Mutating a minibinder against a lactococcin 972 family bacteriocin

The binder covers a surface of strands and loops where aromatic and aliphatic side chains lie among charged ones, many of them acidic. This surface belongs to the target, a lactococcin 972 family bacteriocin from Bacillaceae. All structures and effects described here are model predictions, untested by experiment.

Target sequence: MIQGVLNLKTTKWMLVGALTLSLSGTMLSSANAVTLDDPTIYGGWSEDTGYFTLRQDSGFSSLATSNPVHRATKDYTRRGSAVYERVIANTTWSGVYHYSRARYESAITGSVAADSGRVWGLGTTQAISGWHPGDLDWVAKTYYGK

Starting binder, 84 residues: MRKIKIFIVYPSGEAEEVEMDEDAKSDGFDDPQKLLEILLRPGQPALFPVKIKGVRYIARASPAYLIEEDGTREPYYVLKIRRL

The predicted pose of the binder on its target:
Amino acid sequence: MIQGVLNLKTTKWMLVGALTLSLSGTMLSSANAVTLDDPTIYGGWSEDTGYFTLRQDSGFSSLATSNPVHRATKDYTRRGSAVYERVIANTTWSGVYHYSRARYESAITGSVAADSGRVWGLGTTQAISGWHPGDLDWVAKTYYGK
Amino acid sequence: MRKIKIFIVYPSGEAEEVEMDEDAKSDGFDDPQKLLEILLRPGQPALFPVKIKGVRYIARASPAYLIEEDGTREPYYVLKIRRL
């Protein structure tokens, strides 16, 4: 935690932030209808809401398999005076054949761009989106599943 | 005094690199302590207001790497903005 954070933390804006913060980042809005239509998605990351989990393997044997570890990273590069970005998904899921996916989704229309597709494998998978122009209306997204 | 690198991406697509001291003001930000707190908070909000050189914007931020011409990666906080 950074020093000097207190006074601004007590505002109405800070109270909302404090209520929604968690290590997993899976508070709510992350479970949108688009992700629920794909039964293979177990979780992911959205740059506007953080990490989320939609599914976990059976409560019957919650320790039967390893838990996936999913990380998202963004890169930026300059092309002249313009900026391009991409998003990279890394998922480690020991003993489980799985995929990672990285893409951009329009916050306005729900359209998909720069989609890596599903990158399948054992151990660790890495999906790298295409380069996308820097734009606040396009949201970097990553997914993992099996 | 620790400095924090921020890469501001304007609506035009043009970008500006700014440094911010966590203990002091920044030339580019009106409230650098508030911004730093937002940038370092786990599960940070998707969109938040920020004031840059007197102008109000709505912003989204993330830790990221800027790929240099030689392929090396430099760590930055990247702040994409739009005018309010």

At the start, binder Y65 and I67 in strand 4 pair their backbone with target K74 and Y76, and binder G13 does likewise with target V83. Binder R60, R73, K80 and R82 supply salt bridges. Mutations are always in the binder, and each mutant is compared with the parent sequence, the best design so far.

1. Q: After I67Y, is the binder predicted to hold the target more or less avidly?
A: Less avidly, it seems, so I67 stays. In strand 4, it lies against target D75 and pairs its backbone with target Y76. The mutant cannot be placed reliably, perhaps because the larger ring disturbs that pairing.

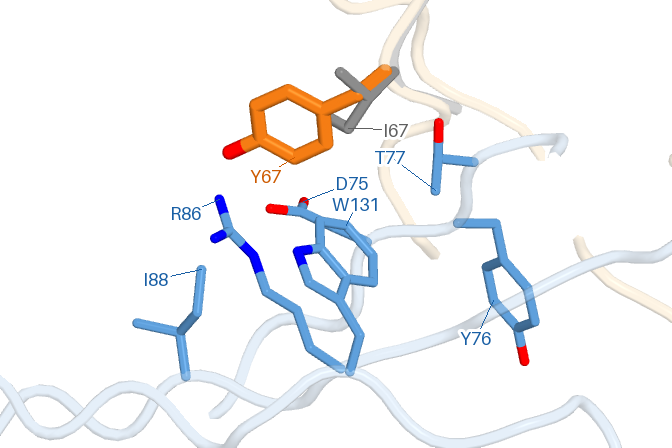
I67Y near target D75, Y76 and W131, with the old side chain gray, the new one orange and target residues blue. Here and below, any dashes link polar atoms that lie close in one sampled model; some don't hold up in repeat predictions, and the text doesn't count them.

2. Q: What is your call on G28V/A46K: keep, cut or indifferent?
A: Keep; predicted binding improves greatly, and this becomes the parent sequence. Loop position 28 has no lasting target contact before or after. Loop position 46 touches target D48 as either residue, and lysine's positive charge may suit that acidic neighbor. However, the binder moves and its R60 loses a salt bridge to target D48, so the contacts do not explain so large a gain, and neither mutation earns sole credit.

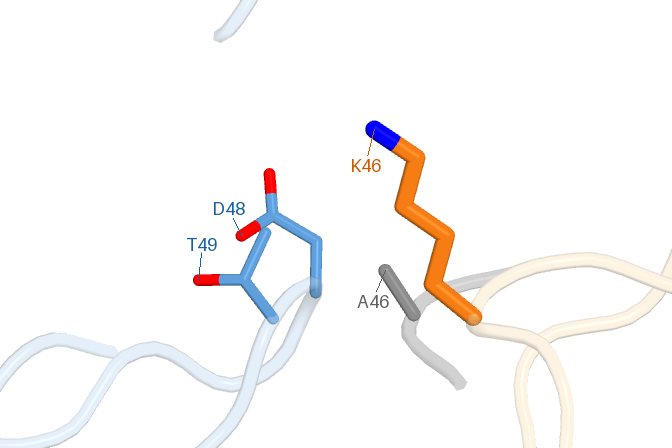
A46K beside target D48 and T49.

3. Q: Is I67G predicted to be worse at binding than the parent sequence?
A: Yes, far worse. Binder I67 now rests against target D75 and W131 while pairing with target Y76, and with glycine no dependable binding mode emerges. Losing the side chain probably both removes packing and loosens strand 4.

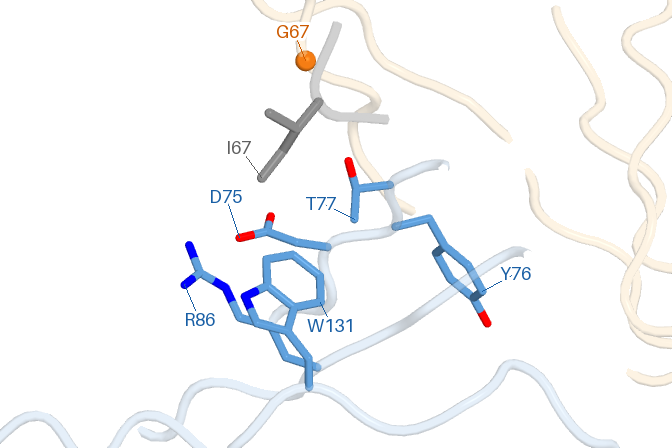
I67G near target D75, Y76 and W131.

4. Q: True or false: L40V is modelled to bind less tightly than the parent sequence.
A: True, much less tightly. Neither residue steadily touches the target from helix 1. The binder shifts, its V9 leaving target V83 and its Y65 meeting target T73. Valine is less suited to helices than leucine, so the harm may come through the binder's own fold.

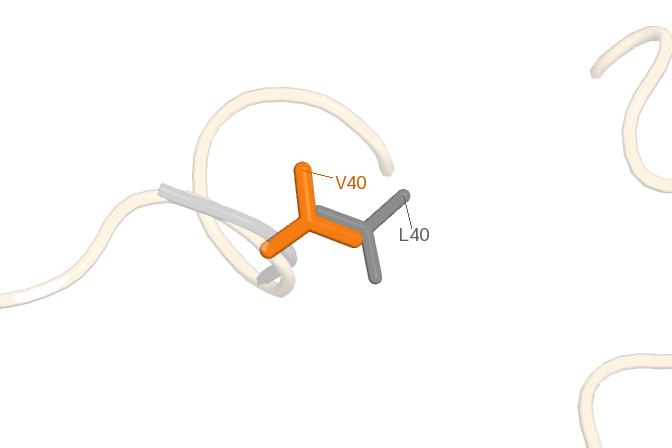
L40V, with no target residue close enough to draw.

5. Q: Does I67V reduce the binder's predicted affinity?
A: No, it leaves it about as is, and I67 is retained. Valine keeps the contact with target D75 and the pairing with target Y76, gives up target W131, and adds a backbone hydrogen bond to target T77. Both residues branch at the beta carbon, which probably suits this strand.

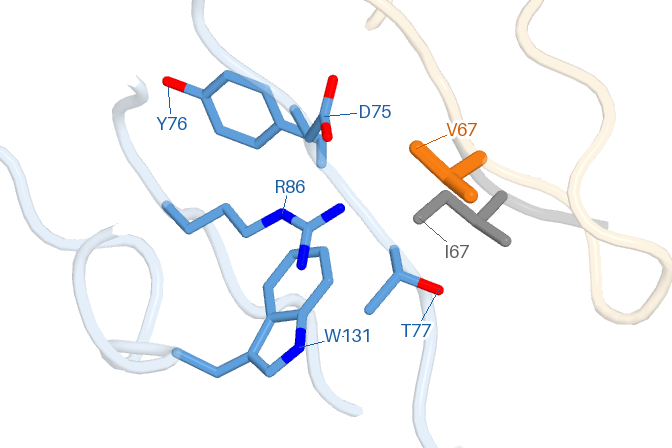
I67V near target D75, Y76, T77 and W131.

6. Q: Would you expect G43N/Y65Q to keep, gain or lose binding?
A: It is likely to lose a great deal. In the parent sequence, loop residue G43 grazes target T20, and Y65 in strand 4 pairs with target K74 and Y76. The mutant has no trustworthy placement. Its loop may miss glycine's flexibility or its strand the aromatic residue, but the two effects cannot be separated.

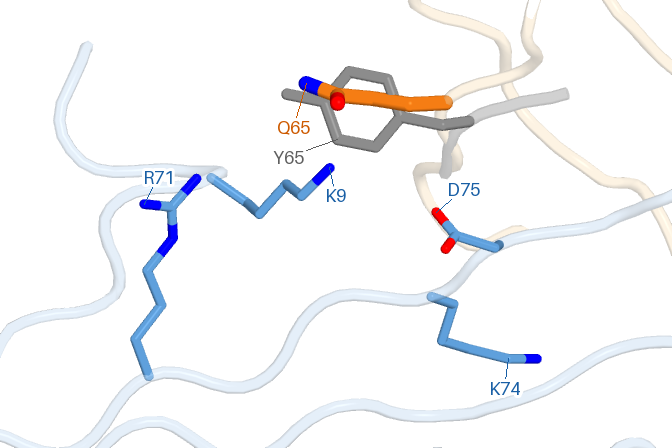
Y65Q near target R71, K74 and D75.

7. Q: After V78S, does the modelled binder grip more or less avidly?
A: More avidly, it seems, and S78 is carried forward. Both residues contact target Y76 from strand 5. As the binder resettles, its V9 reaches target Y76 and G134, and its E14 reaches target S81. The smaller, polar serine may allow a closer fit around the tyrosine.

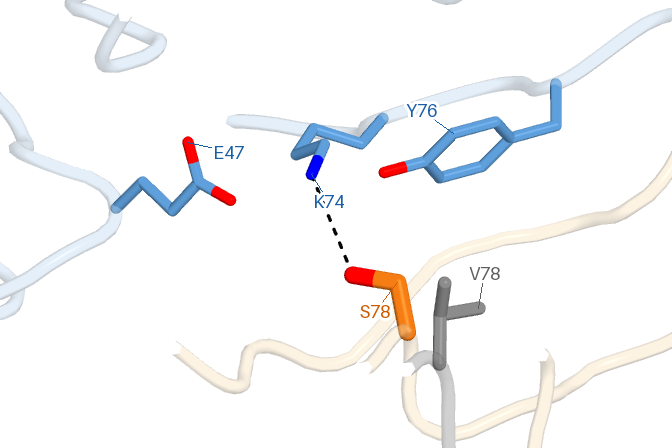
V78S near target E47, K74 and Y76.

8. Q: Make a call on K46Y/R82G: keep, cut or indifferent?
A: Cut; computed binding worsens. Loop position 46 trades target D48 for T49. In strand 5, glycine loses arginine's salt bridge to target D137 and most of its contact with target L136. Binder Q44 gains a hydrogen bond to the backbone of target E47, but removing positive charges beside an acidic surface plausibly costs more. Either mutation could be responsible.

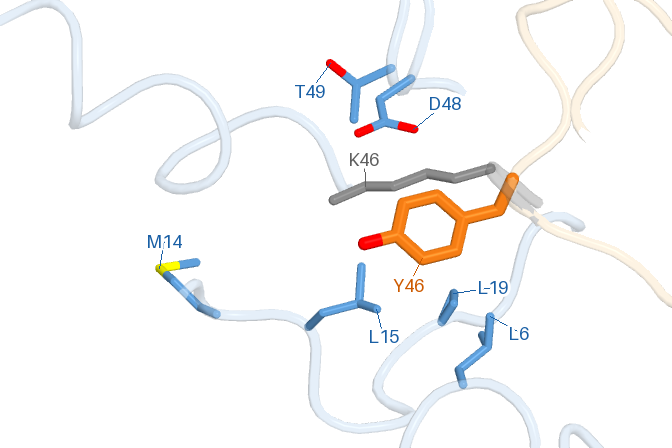
K46Y with nearby target residues, including D48 and T49.

9. Q: Is D23N expected to bind worse than the parent sequence?
A: No, they are comparable, and D23 stays. Neither residue holds a target contact from this loop, so the charge here appears to matter little.

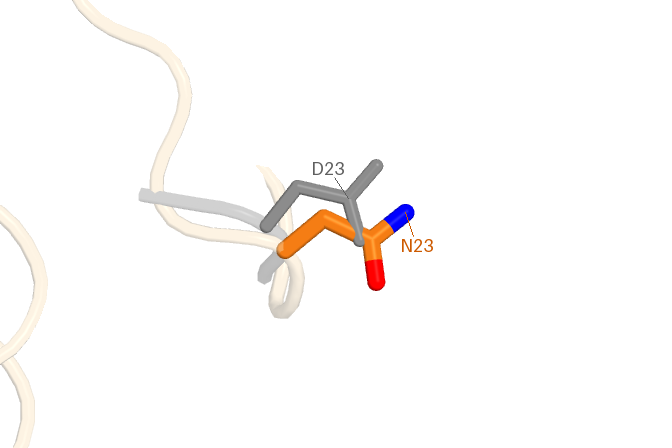
D23N, with no target residue within drawing range.

10. Q: True or false: R2L is predicted to bind less tightly than the parent sequence.
A: False; binding is roughly equal in the model, and R2 stays. This loop position makes no persistent target contact either way. The binder shifts and its S78 gains a hydrogen bond to target Y76, without evident benefit.

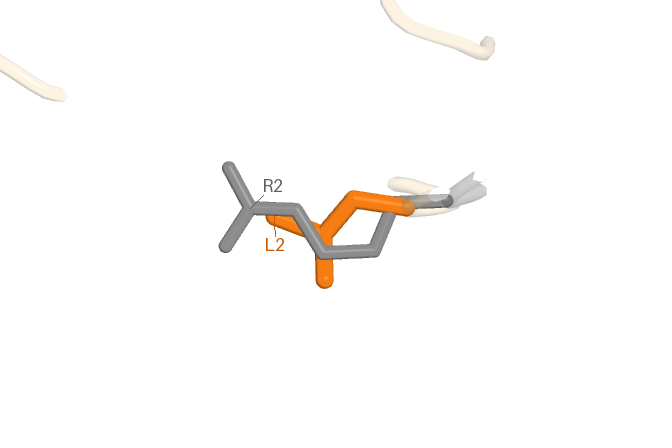
R2L, with no target residue near enough to show.

11. Q: Does Y65F reduce computed affinity?
A: No, it is about unchanged, and Y65 remains. Phenylalanine preserves strand 4's contact with target T73 and its backbone bonds to target K74 and Y76. The hydroxyl therefore looks dispensable.

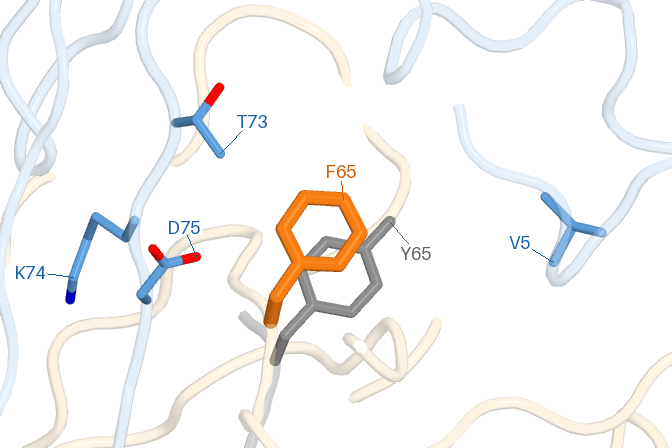
Y65F near target T73, K74 and D75.

12. Q: Is G13I/P42L expected to keep, gain or lose binding?
A: It is likely to lose heavily. In strand 2, isoleucine keeps glycine's backbone bond to target V83 and adds contacts with target A82, P133 and G134. Loop position 42 has no stable target contact as either residue. Binder E14 gains a hydrogen bond to target S81, while binder K80 stops packing against target E85. The added bulk may displace the binder, or the loop may need proline's rigidity; the contacts do not settle it.

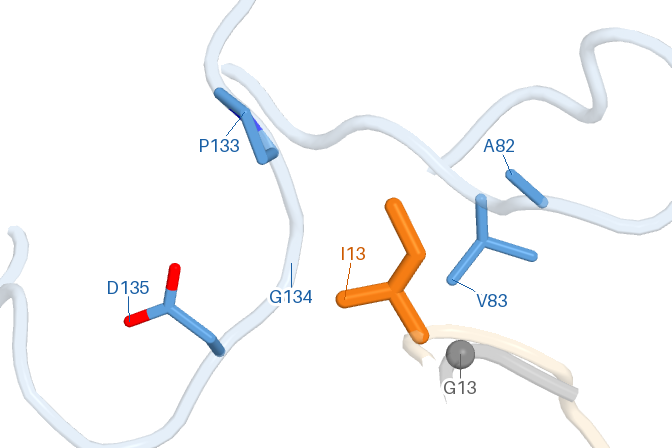
G13I near target A82, V83, P133 and G134.

13. Q: After V9L/K46A, is predicted binding more or less avid?
A: Less avid, it seems. In strand 1, leucine keeps target Y76 and V83 but loses target G134, while alanine in the loop lets go of target D48. Strand 2 also suffers: binder G13 loses its backbone bond to target V83, and binder E14 and A15 lose their packing. Leucine may wedge that edge away, though the missing lysine could contribute too.

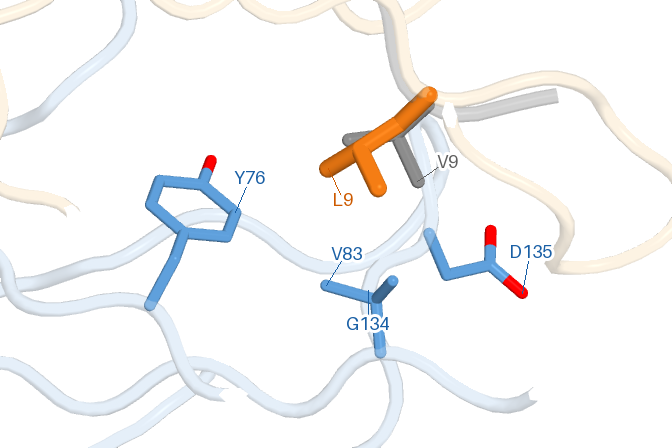
V9L near target Y76, V83 and G134.

14. Q: What is your call on F7L: keep, cut or indifferent?
A: Keep; predicted binding improves, and L7 joins the parent sequence. From strand 1, phenylalanine touches target Y76, R78 and V83, whereas leucine touches only Y76. The binder adjusts, and its S78 hydrogen-bonds to that tyrosine. The same bond brings no gain in R2L, so an easier fit for the smaller side chain may matter more.

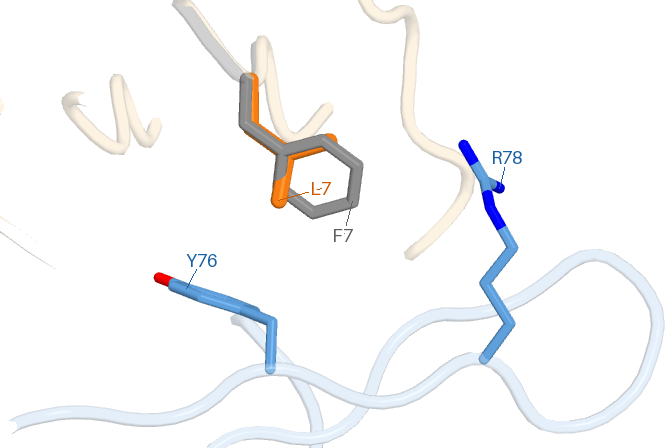
F7L beside target Y76 and R78.

15. Q: Is L7R modelled as worse at binding than the parent sequence?
A: Yes, far worse. Leucine in strand 1 lies against target Y76, but with arginine the binder's position becomes uncertain. A likely reason is that a nonpolar contact gives way to a positive charge near target R78.

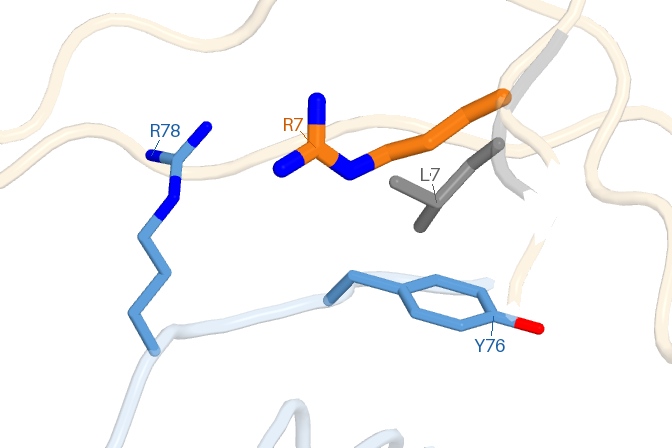
L7R beside target Y76 and R78.

16. Q: True or false: R60Y/L84Y is expected to bind less tightly than the parent sequence.
A: True, less tightly. In strand 4, tyrosine still touches target E47 and D48 and bonds to the backbone of target L136, but lacks arginine's salt bridge to target D48. Binder S62 also loses hydrogen bonds to target E47 and K74. Loop position 84 has no steady target contact either way, making R60Y the likelier cause, though it is not tested alone.

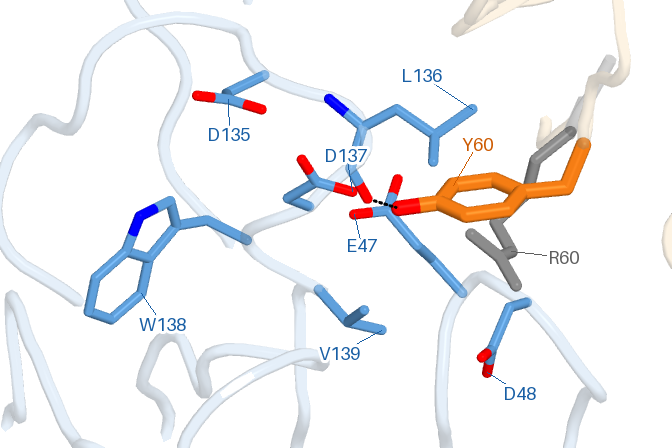
R60Y near target E47, D48 and L136.

17. Q: Does E14R/K80E reduce predicted affinity?
A: No, it stays about the same, and neither mutation is kept. In strand 2, arginine only brushes target S81, where glutamate had packed. In strand 5, glutamate faces like charges at target E47 and E85, lysine's former salt-bridge partners, but bridges to target K74 and hydrogen-bonds to target Y76. Binder R60 moves its bridge from target D48 to E47. These gains and losses may cancel.

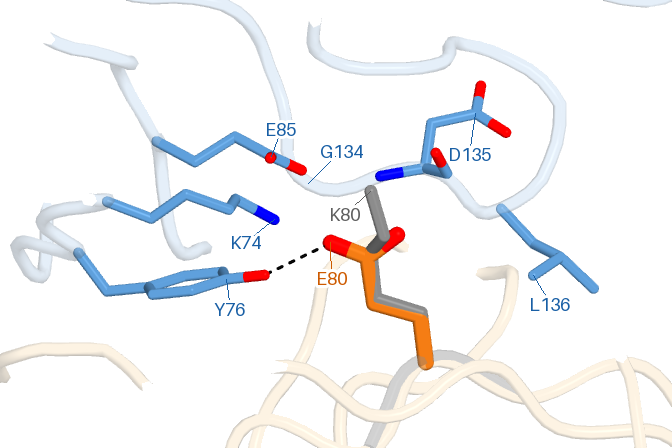
K80E near target K74, Y76 and E85.

The best design overall is mutant 14, which carries F7L/G28V/A46K/V78S. It ranks far above the start and has a confidently predicted interface.

Final binder: MRKIKILIVYPSGEAEEVEMDEDAKSDVFDDPQKLLEILLRPGQPKLFPVKIKGVRYIARASPAYLIEEDGTREPYYSLKIRRL

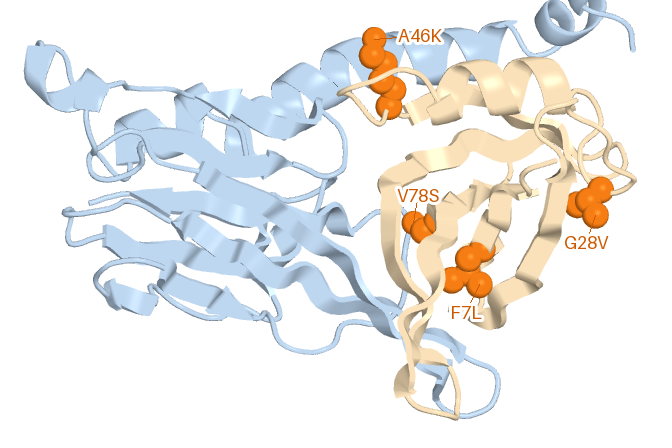
The whole final complex, with the target pale blue, the binder pale orange and side chains that differ from the start as orange spheres.

The predictions favor a binder that pairs backbones with this target: binder positions 65 and 67 with target K74 and Y76, and binder G13 with target V83. Position 67 does best with isoleucine or valine, and position 65 accepts tyrosine or phenylalanine. Around target Y76, modest side chains are favored, namely binder L7 and V9 for nonpolar packing and the small, polar S78.

Facing the target's acidic loops, the favored design has binder K46, R60 and R82, although lysine's benefit is seen only together with V28. Binder K80 bridges to target E47 and E85, but target K74 offers the opposite charge, and glutamate is tolerated there, at least alongside E14R.

The predictions argue against glycine or tyrosine at binder position 67, arginine at 7, and valine at 40, even though that helix position has no steady target contact. G43N/Y65Q, G13I/P42L, V9L/K46A, K46Y/R82G and R60Y/L84Y are disfavored as pairs, without showing which member is to blame.